The target is the head decoration protein.

Target sequence: MPKQLMTTLGSLELDNLFAGSTADVVVGTVTLKEGKVYKHGTVLGYIDAEHKADIVDSTKSDGTERPYGILADTKDATSGDVIAEIYFTGEFNKAALTFGGTDTAETHQRVLREIGIFLSTNQKA

Starting binder sequence: SLFYNLTELMGPKQAEKLLRSIFKKNGITKKEAEEFIEEAEKNDYSLSDFVKMVREYARRKNQ

All structures and effects described here are model predictions, and none has been checked by experiment.

## Design 1: positions 14 and 18

Gln14Val and Leu18Trp in the binder are together predicted to weaken binding. In the starting design, Gln14 packs against target Val25 and Glu91 and hydrogen-bonds to the Glu91 backbone, while Leu18 only grazes target Tyr87. Valine cannot make that side-chain bond, and tryptophan needs much more room. Either could matter, but the new complex is too uncertain to interpret.

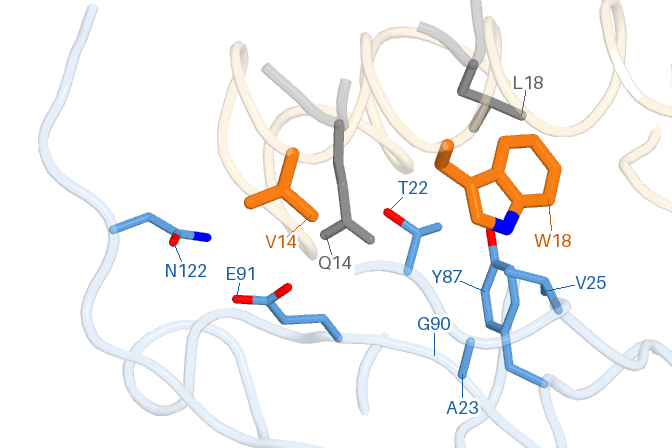
Gln14Val and Leu18Trp near target Val25, Tyr87 and Glu91, with old side chains in gray, new ones in orange and target residues in blue. Only one of the repeated predictions is pictured each time, with dashes for its possible hydrogen bonds; a bond that most other predictions lack is treated as absent in the text.

## Design 2: positions 5 and 51

Asn5Arg with Val51Leu gives a large predicted gain. Binder Asn5 only brushes target His40, and Arg5 finds no lasting partner. Val51 has no stable contact either, but the longer Leu51 reaches target Glu85. Elsewhere, binder Met10 picks up target Val25 and Leu47 picks up Ala72, while Leu9 leaves Gly41. Fuller packing is a plausible cause, although neither change is tested alone. Both carry forward in the new running best.

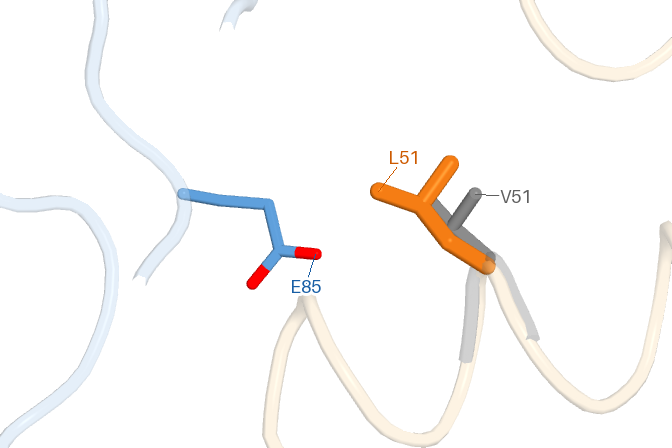
Val51Leu beside target Glu85, with the old binder superimposed on the new pose.

## Design 3: positions 3 and 47

Phe3Val and Leu47Tyr leave predicted binding about the same. Binder Leu47 packs against target Ala72 and Tyr87 and forms a backbone hydrogen bond to Asp73. Tyr47 keeps that bond and Ala72, exchanging Tyr87 for Val27 and Glu85. The binder shifts, its Leu51 loses target Glu85, and Val3 lacks the contact Phe3 makes with target Leu5. Gains and losses may cancel, and neither change is kept.

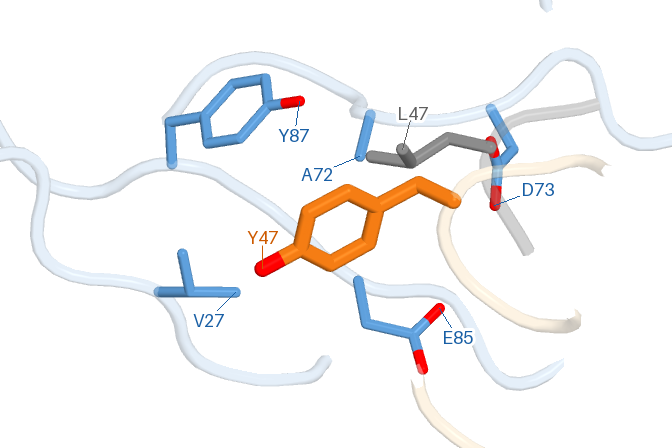
Leu47Tyr among target Val27, Ala72, Asp73, Glu85 and Tyr87.

## Design 4: positions 14 and 47

With Gln14Arg and Leu47Asp, the binder is much less likely to bind, by the model. No reliable pose emerges, so any explanation rests on the old contacts. Aspartate would replace a nonpolar side chain with a negative charge near target Asp73 and Glu85, and arginine may be too long to reproduce the bond from binder Gln14 to the target's Glu91 backbone.

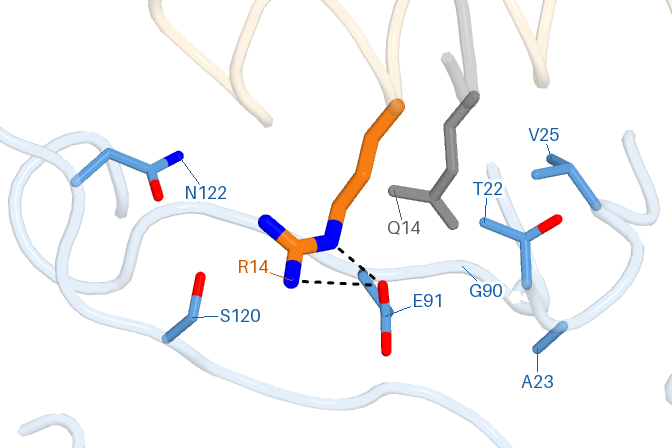
Gln14Arg near target Val25, Gly90 and Glu91.

## Design 5: positions 18 and 47

The predicted effect of Leu18Ile and Leu47Lys is strongly negative. Binder Ile18 keeps leucine's contact with target Val25 and adds Tyr87. Lys47 forms a salt bridge with target Glu85 but no longer packs against Ala72. Binder Ser48 trades its hydrogen bond to Glu85 for one to Asp73, Leu51 loses Glu85, and Met10 loses target Val25. The salt bridge apparently cannot make up for the disturbed packing.

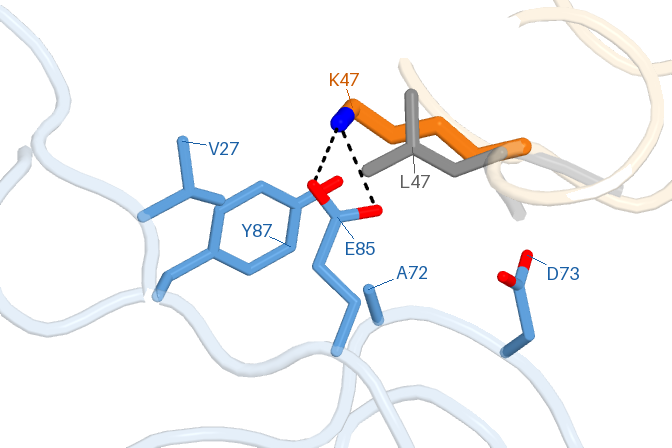
Leu47Lys near target Ala72, Asp73, Glu85 and Tyr87.

## Design 6: positions 3 and 14

Phe3Met and Gln14His are predicted to diminish binding sharply. Binder Met3 touches target Leu5 just as phenylalanine does. His14 still rests against target Glu91 but loses both the bond to its backbone and the contact with Val25, which binder Met10 also leaves. New contacts appear elsewhere, including binder Arg20 with target Asn16. The losses suggest that a rigid ring substitutes poorly for glutamine's flexible amide, though Met3 may contribute.

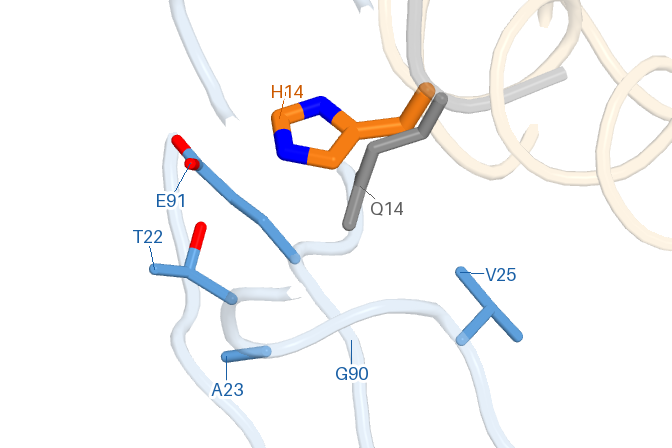
Gln14His near target Val25, Gly90 and Glu91.

## Design 7: positions 8 and 9

Glu8Tyr and Leu9Tyr produce a predicted loss. Both binder positions keep their backbone hydrogen bonds to target Asn93, and Tyr8 packs against Ala96 instead of Ala125. Where Leu9 lies against target Tyr87 and Phe92, Tyr9 moves to His40, Gly41 and Ala96 and hydrogen-bonds to His40. The binder shifts, perhaps to accommodate the rings, and the added bonding brings no net benefit.

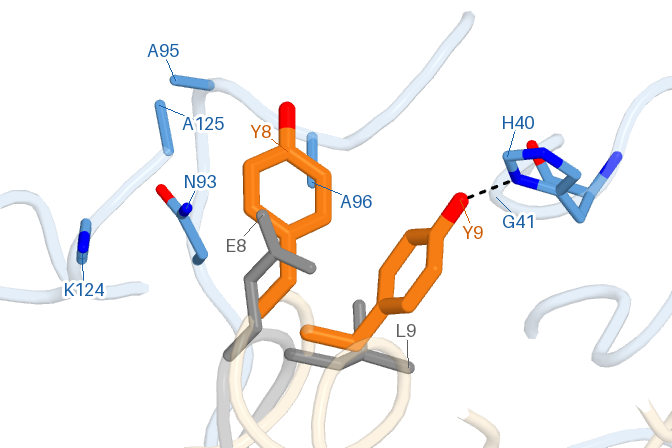
Leu9Tyr and Glu8Tyr near target His40, Gly41, Asn93 and Ala96.

## Design 8: positions 8 and 13

Glu8Thr with Lys13Glu makes little difference to predicted binding. Binder Thr8 gives up target Ala125 but preserves the bond to Asn93, which uses the binder's backbone and so need not depend on glutamate. Lys13 only skims target Phe18 and Thr22, whereas Glu13 packs against Leu12. These side-chain contacts seem secondary, and the running best stands.

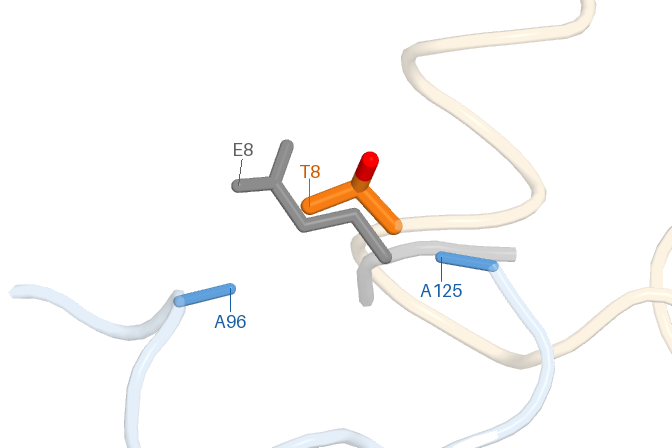
Glu8Thr near target Ala96 and Ala125.

## Design 9: positions 41 and 47

A large predicted loss follows Glu41Lys and Leu47Thr. Binder Lys41 lacks the contact glutamate makes with target Pro2. Thr47 retains target Ala72 and the backbone bond to Asp73, and adds a side-chain bond to Asp73, but loses Tyr87. The pose shifts, and binder Met10 parts from target Val25. A hydroxyl may suit this site less than a nonpolar group, although the charge reversal could also be responsible.

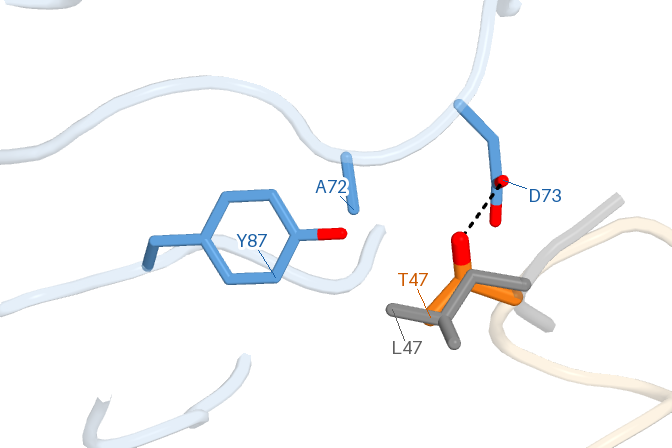
Leu47Thr beside target Ala72, Asp73 and Tyr87.

## Design 10: positions 6 and 34

Leu6Ala and Glu34Leu are predicted to weaken binding greatly. Their own contacts do not explain this: binder position 6 still grazes target Tyr87, and position 34 still packs against target Met6. However, binder Glu8 loses its backbone bond to target Asn93, and Leu9 gains His40 and Gly41. Leu6 may help hold the first helix in place.

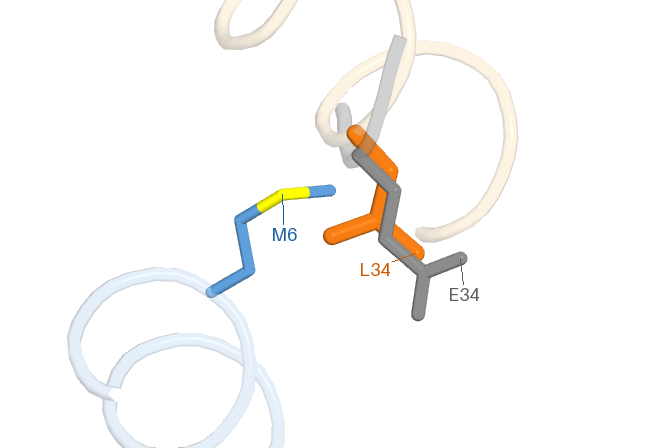
Glu34Leu beside target Met6.

## Design 11: positions 46 and 47

Ser46Thr and Leu47Val are predicted to boost binding. Binder Thr46 packs against target Asp73 as serine does. Val47 gives up target Tyr87 but keeps Ala72 and the backbone bond to Asp73, against which it now also packs. Binder Leu9 moves from target Tyr87 and Phe92 to His40, Gly41 and Ala96.

Valine resembles threonine in shape, so the contrast with design 9 hints that nonpolar character matters at position 47, although the accompanying changes differ. Both changes join the running best.

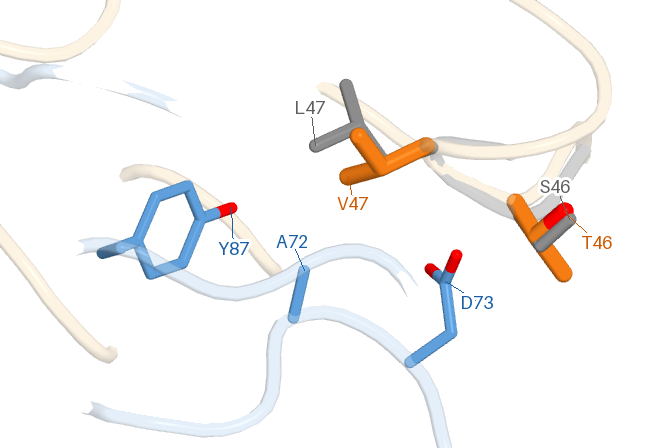
Leu47Val and Ser46Thr near target Ala72, Asp73 and Tyr87.

## Design 12: positions 8 and 9

For Glu8Asp and Leu9Phe, the predicted effect is negative. Binder Phe9 leaves target His40 but keeps Gly41 and Ala96 and reaches Ile70, Tyr87, Phe92 and Leu97. Despite this broader packing, the pose shifts, binder Asp8 lacks the backbone bond to target Asn93, and Met10 loses target Val25. As in design 7, a ring at position 9 may displace the helix, though position 8 changes in both designs.

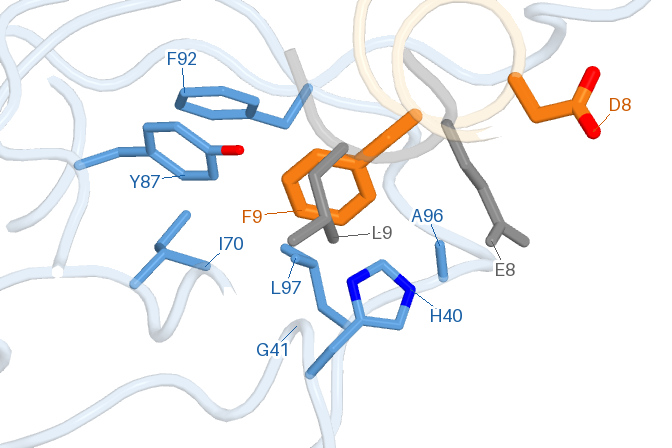
Leu9Phe and Glu8Asp near target His40, Gly41, Tyr87, Phe92 and Leu97.

## Design 13: positions 28 and 47

Ile28Met and Val47Phe yield neither a clear predicted gain nor a loss. Binder position 28, in a loop, makes no lasting target contact with either residue. Phe47 keeps target Ala72 and the backbone bond to Asp73, and trades packing against Asp73 for Val27, Glu85 and Tyr87. Binder Leu18 loses Val27, so the ring may partly take over an existing contact. Neither change is retained.

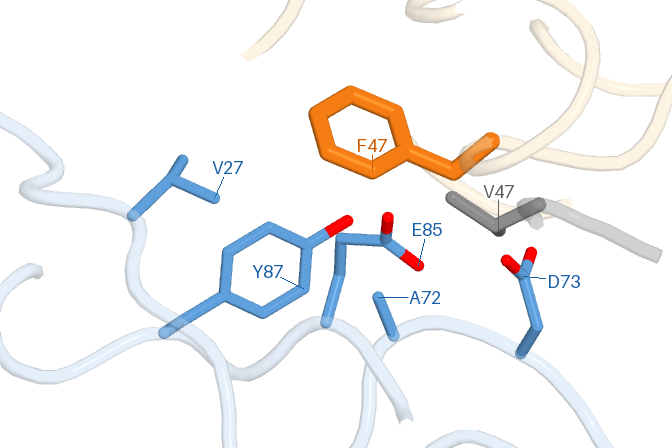
Val47Phe among target Val27, Ala72, Asp73, Glu85 and Tyr87.

## Design 14: positions 7 and 51

Thr7Val and Leu51Phe make the binder less likely to bind, by the model. Binder position 7 has no persistent target contact before or after. Phe51 keeps target Glu85 and adds Val27, but binder Glu8 loses its backbone bond to target Asn93, and Leu9 trades Ala96 for Tyr87. Either change might unsettle the first helix, at a cost that exceeds the value of the extra packing.

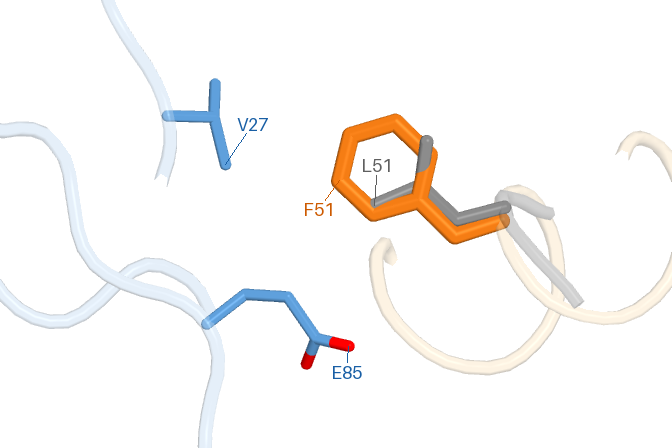
Leu51Phe near target Val27 and Glu85, with the old binder superimposed on the new pose.

## Design 15: positions 47 and 49

Predicted binding is essentially unchanged by Val47Phe with Asp49Glu. Binder Phe47 again reaches target Val27, Glu85 and Tyr87, while Leu18 again loses Val27. Binder position 49 keeps its negative charge and still has no regular partner on the target, so little would be expected from lengthening it. The running best stays.

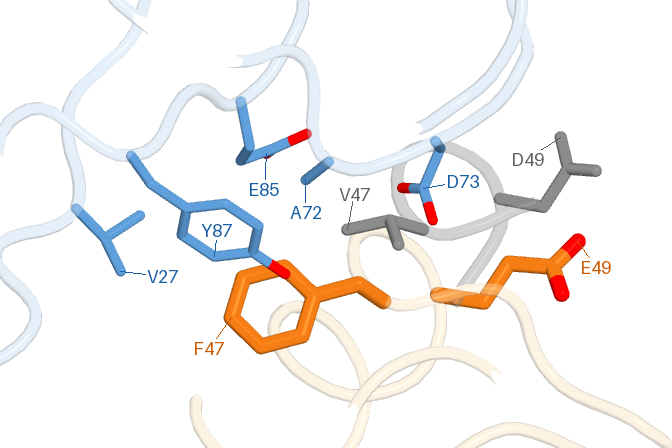
Val47Phe and Asp49Glu, with target Val27, Ala72, Asp73, Glu85 and Tyr87.

## Design 16: positions 7 and 47

The predicted effect of Thr7Ala with Val47Phe is neutral. Binder Ala7 just brushes target Asn122, and Phe47 repeats its earlier contacts, while binder Leu9 loses target Ala96 and Leu18 loses Val27. Similar outcomes alongside different changes suggest that phenylalanine is tolerated at position 47 but offers no advantage over valine. Neither change is kept.

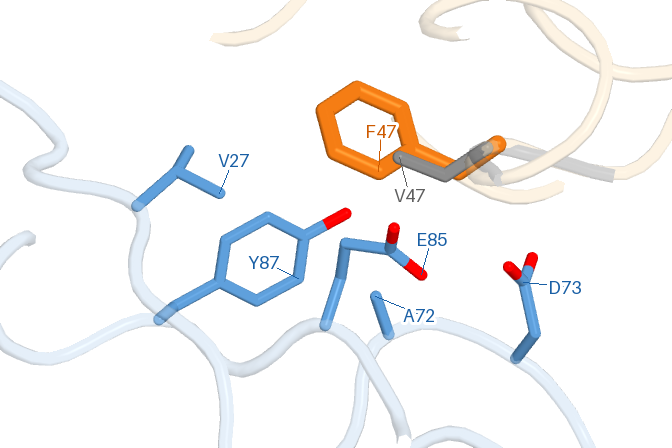
Val47Phe near target Val27, Ala72, Glu85 and Tyr87, with the old binder superimposed on the new pose.

## What the target favors

Design 11 is the best overall, carrying Asn5Arg, Ser46Thr, Leu47Val and Val51Leu. Its interface is modelled with confidence, and it is predicted to bind far more strongly than the starting design.

Final binder sequence: SLFYRLTELMGPKQAEKLLRSIFKKNGITKKEAEEFIEEAEKNDYTVSDFLKMVREYARRKNQ

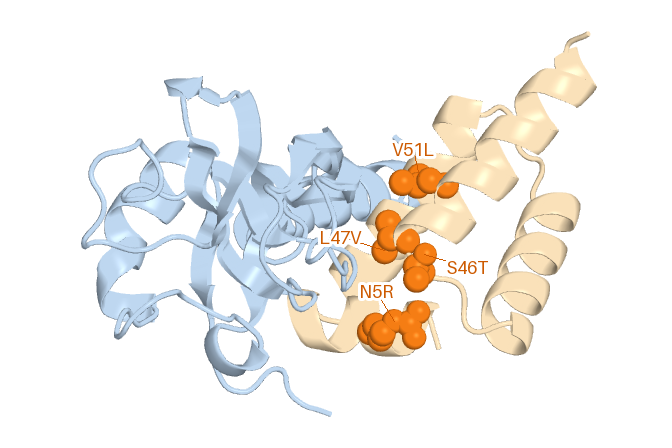
The final complex, with the target in pale blue, the binder in pale orange and side chains that differ from the start as orange spheres.

The predictions favor a binder anchored by backbone hydrogen bonds, from positions 8 and 9 to target Asn93 and from positions 47 and 48 to target Asp73. Around the first anchor, they favor leucine at binder position 9, with Met10 covering target Val25, Tyr87 and Phe92. Binder Gln14 supplies an amide for the target's Glu91 backbone, Leu18 packs against target Val25 and Val27, and Lys17 pairs with target Asp24.

At the second anchor, the models prefer an uncharged, largely nonpolar side chain at binder position 47, against target Ala72. Valine alongside Thr46 does best, and aromatic rings are tolerated. Binder Ser48 offers a hydroxyl to target Glu85, and leucine at position 51 packs against the same residue.

Because all changes come in pairs, individual preferences remain inferences. With that limit, the predictions argue against charged or small polar residues at binder position 47, rings at 9 or 51, replacing Gln14, and added packing that costs a backbone bond to target Asn93.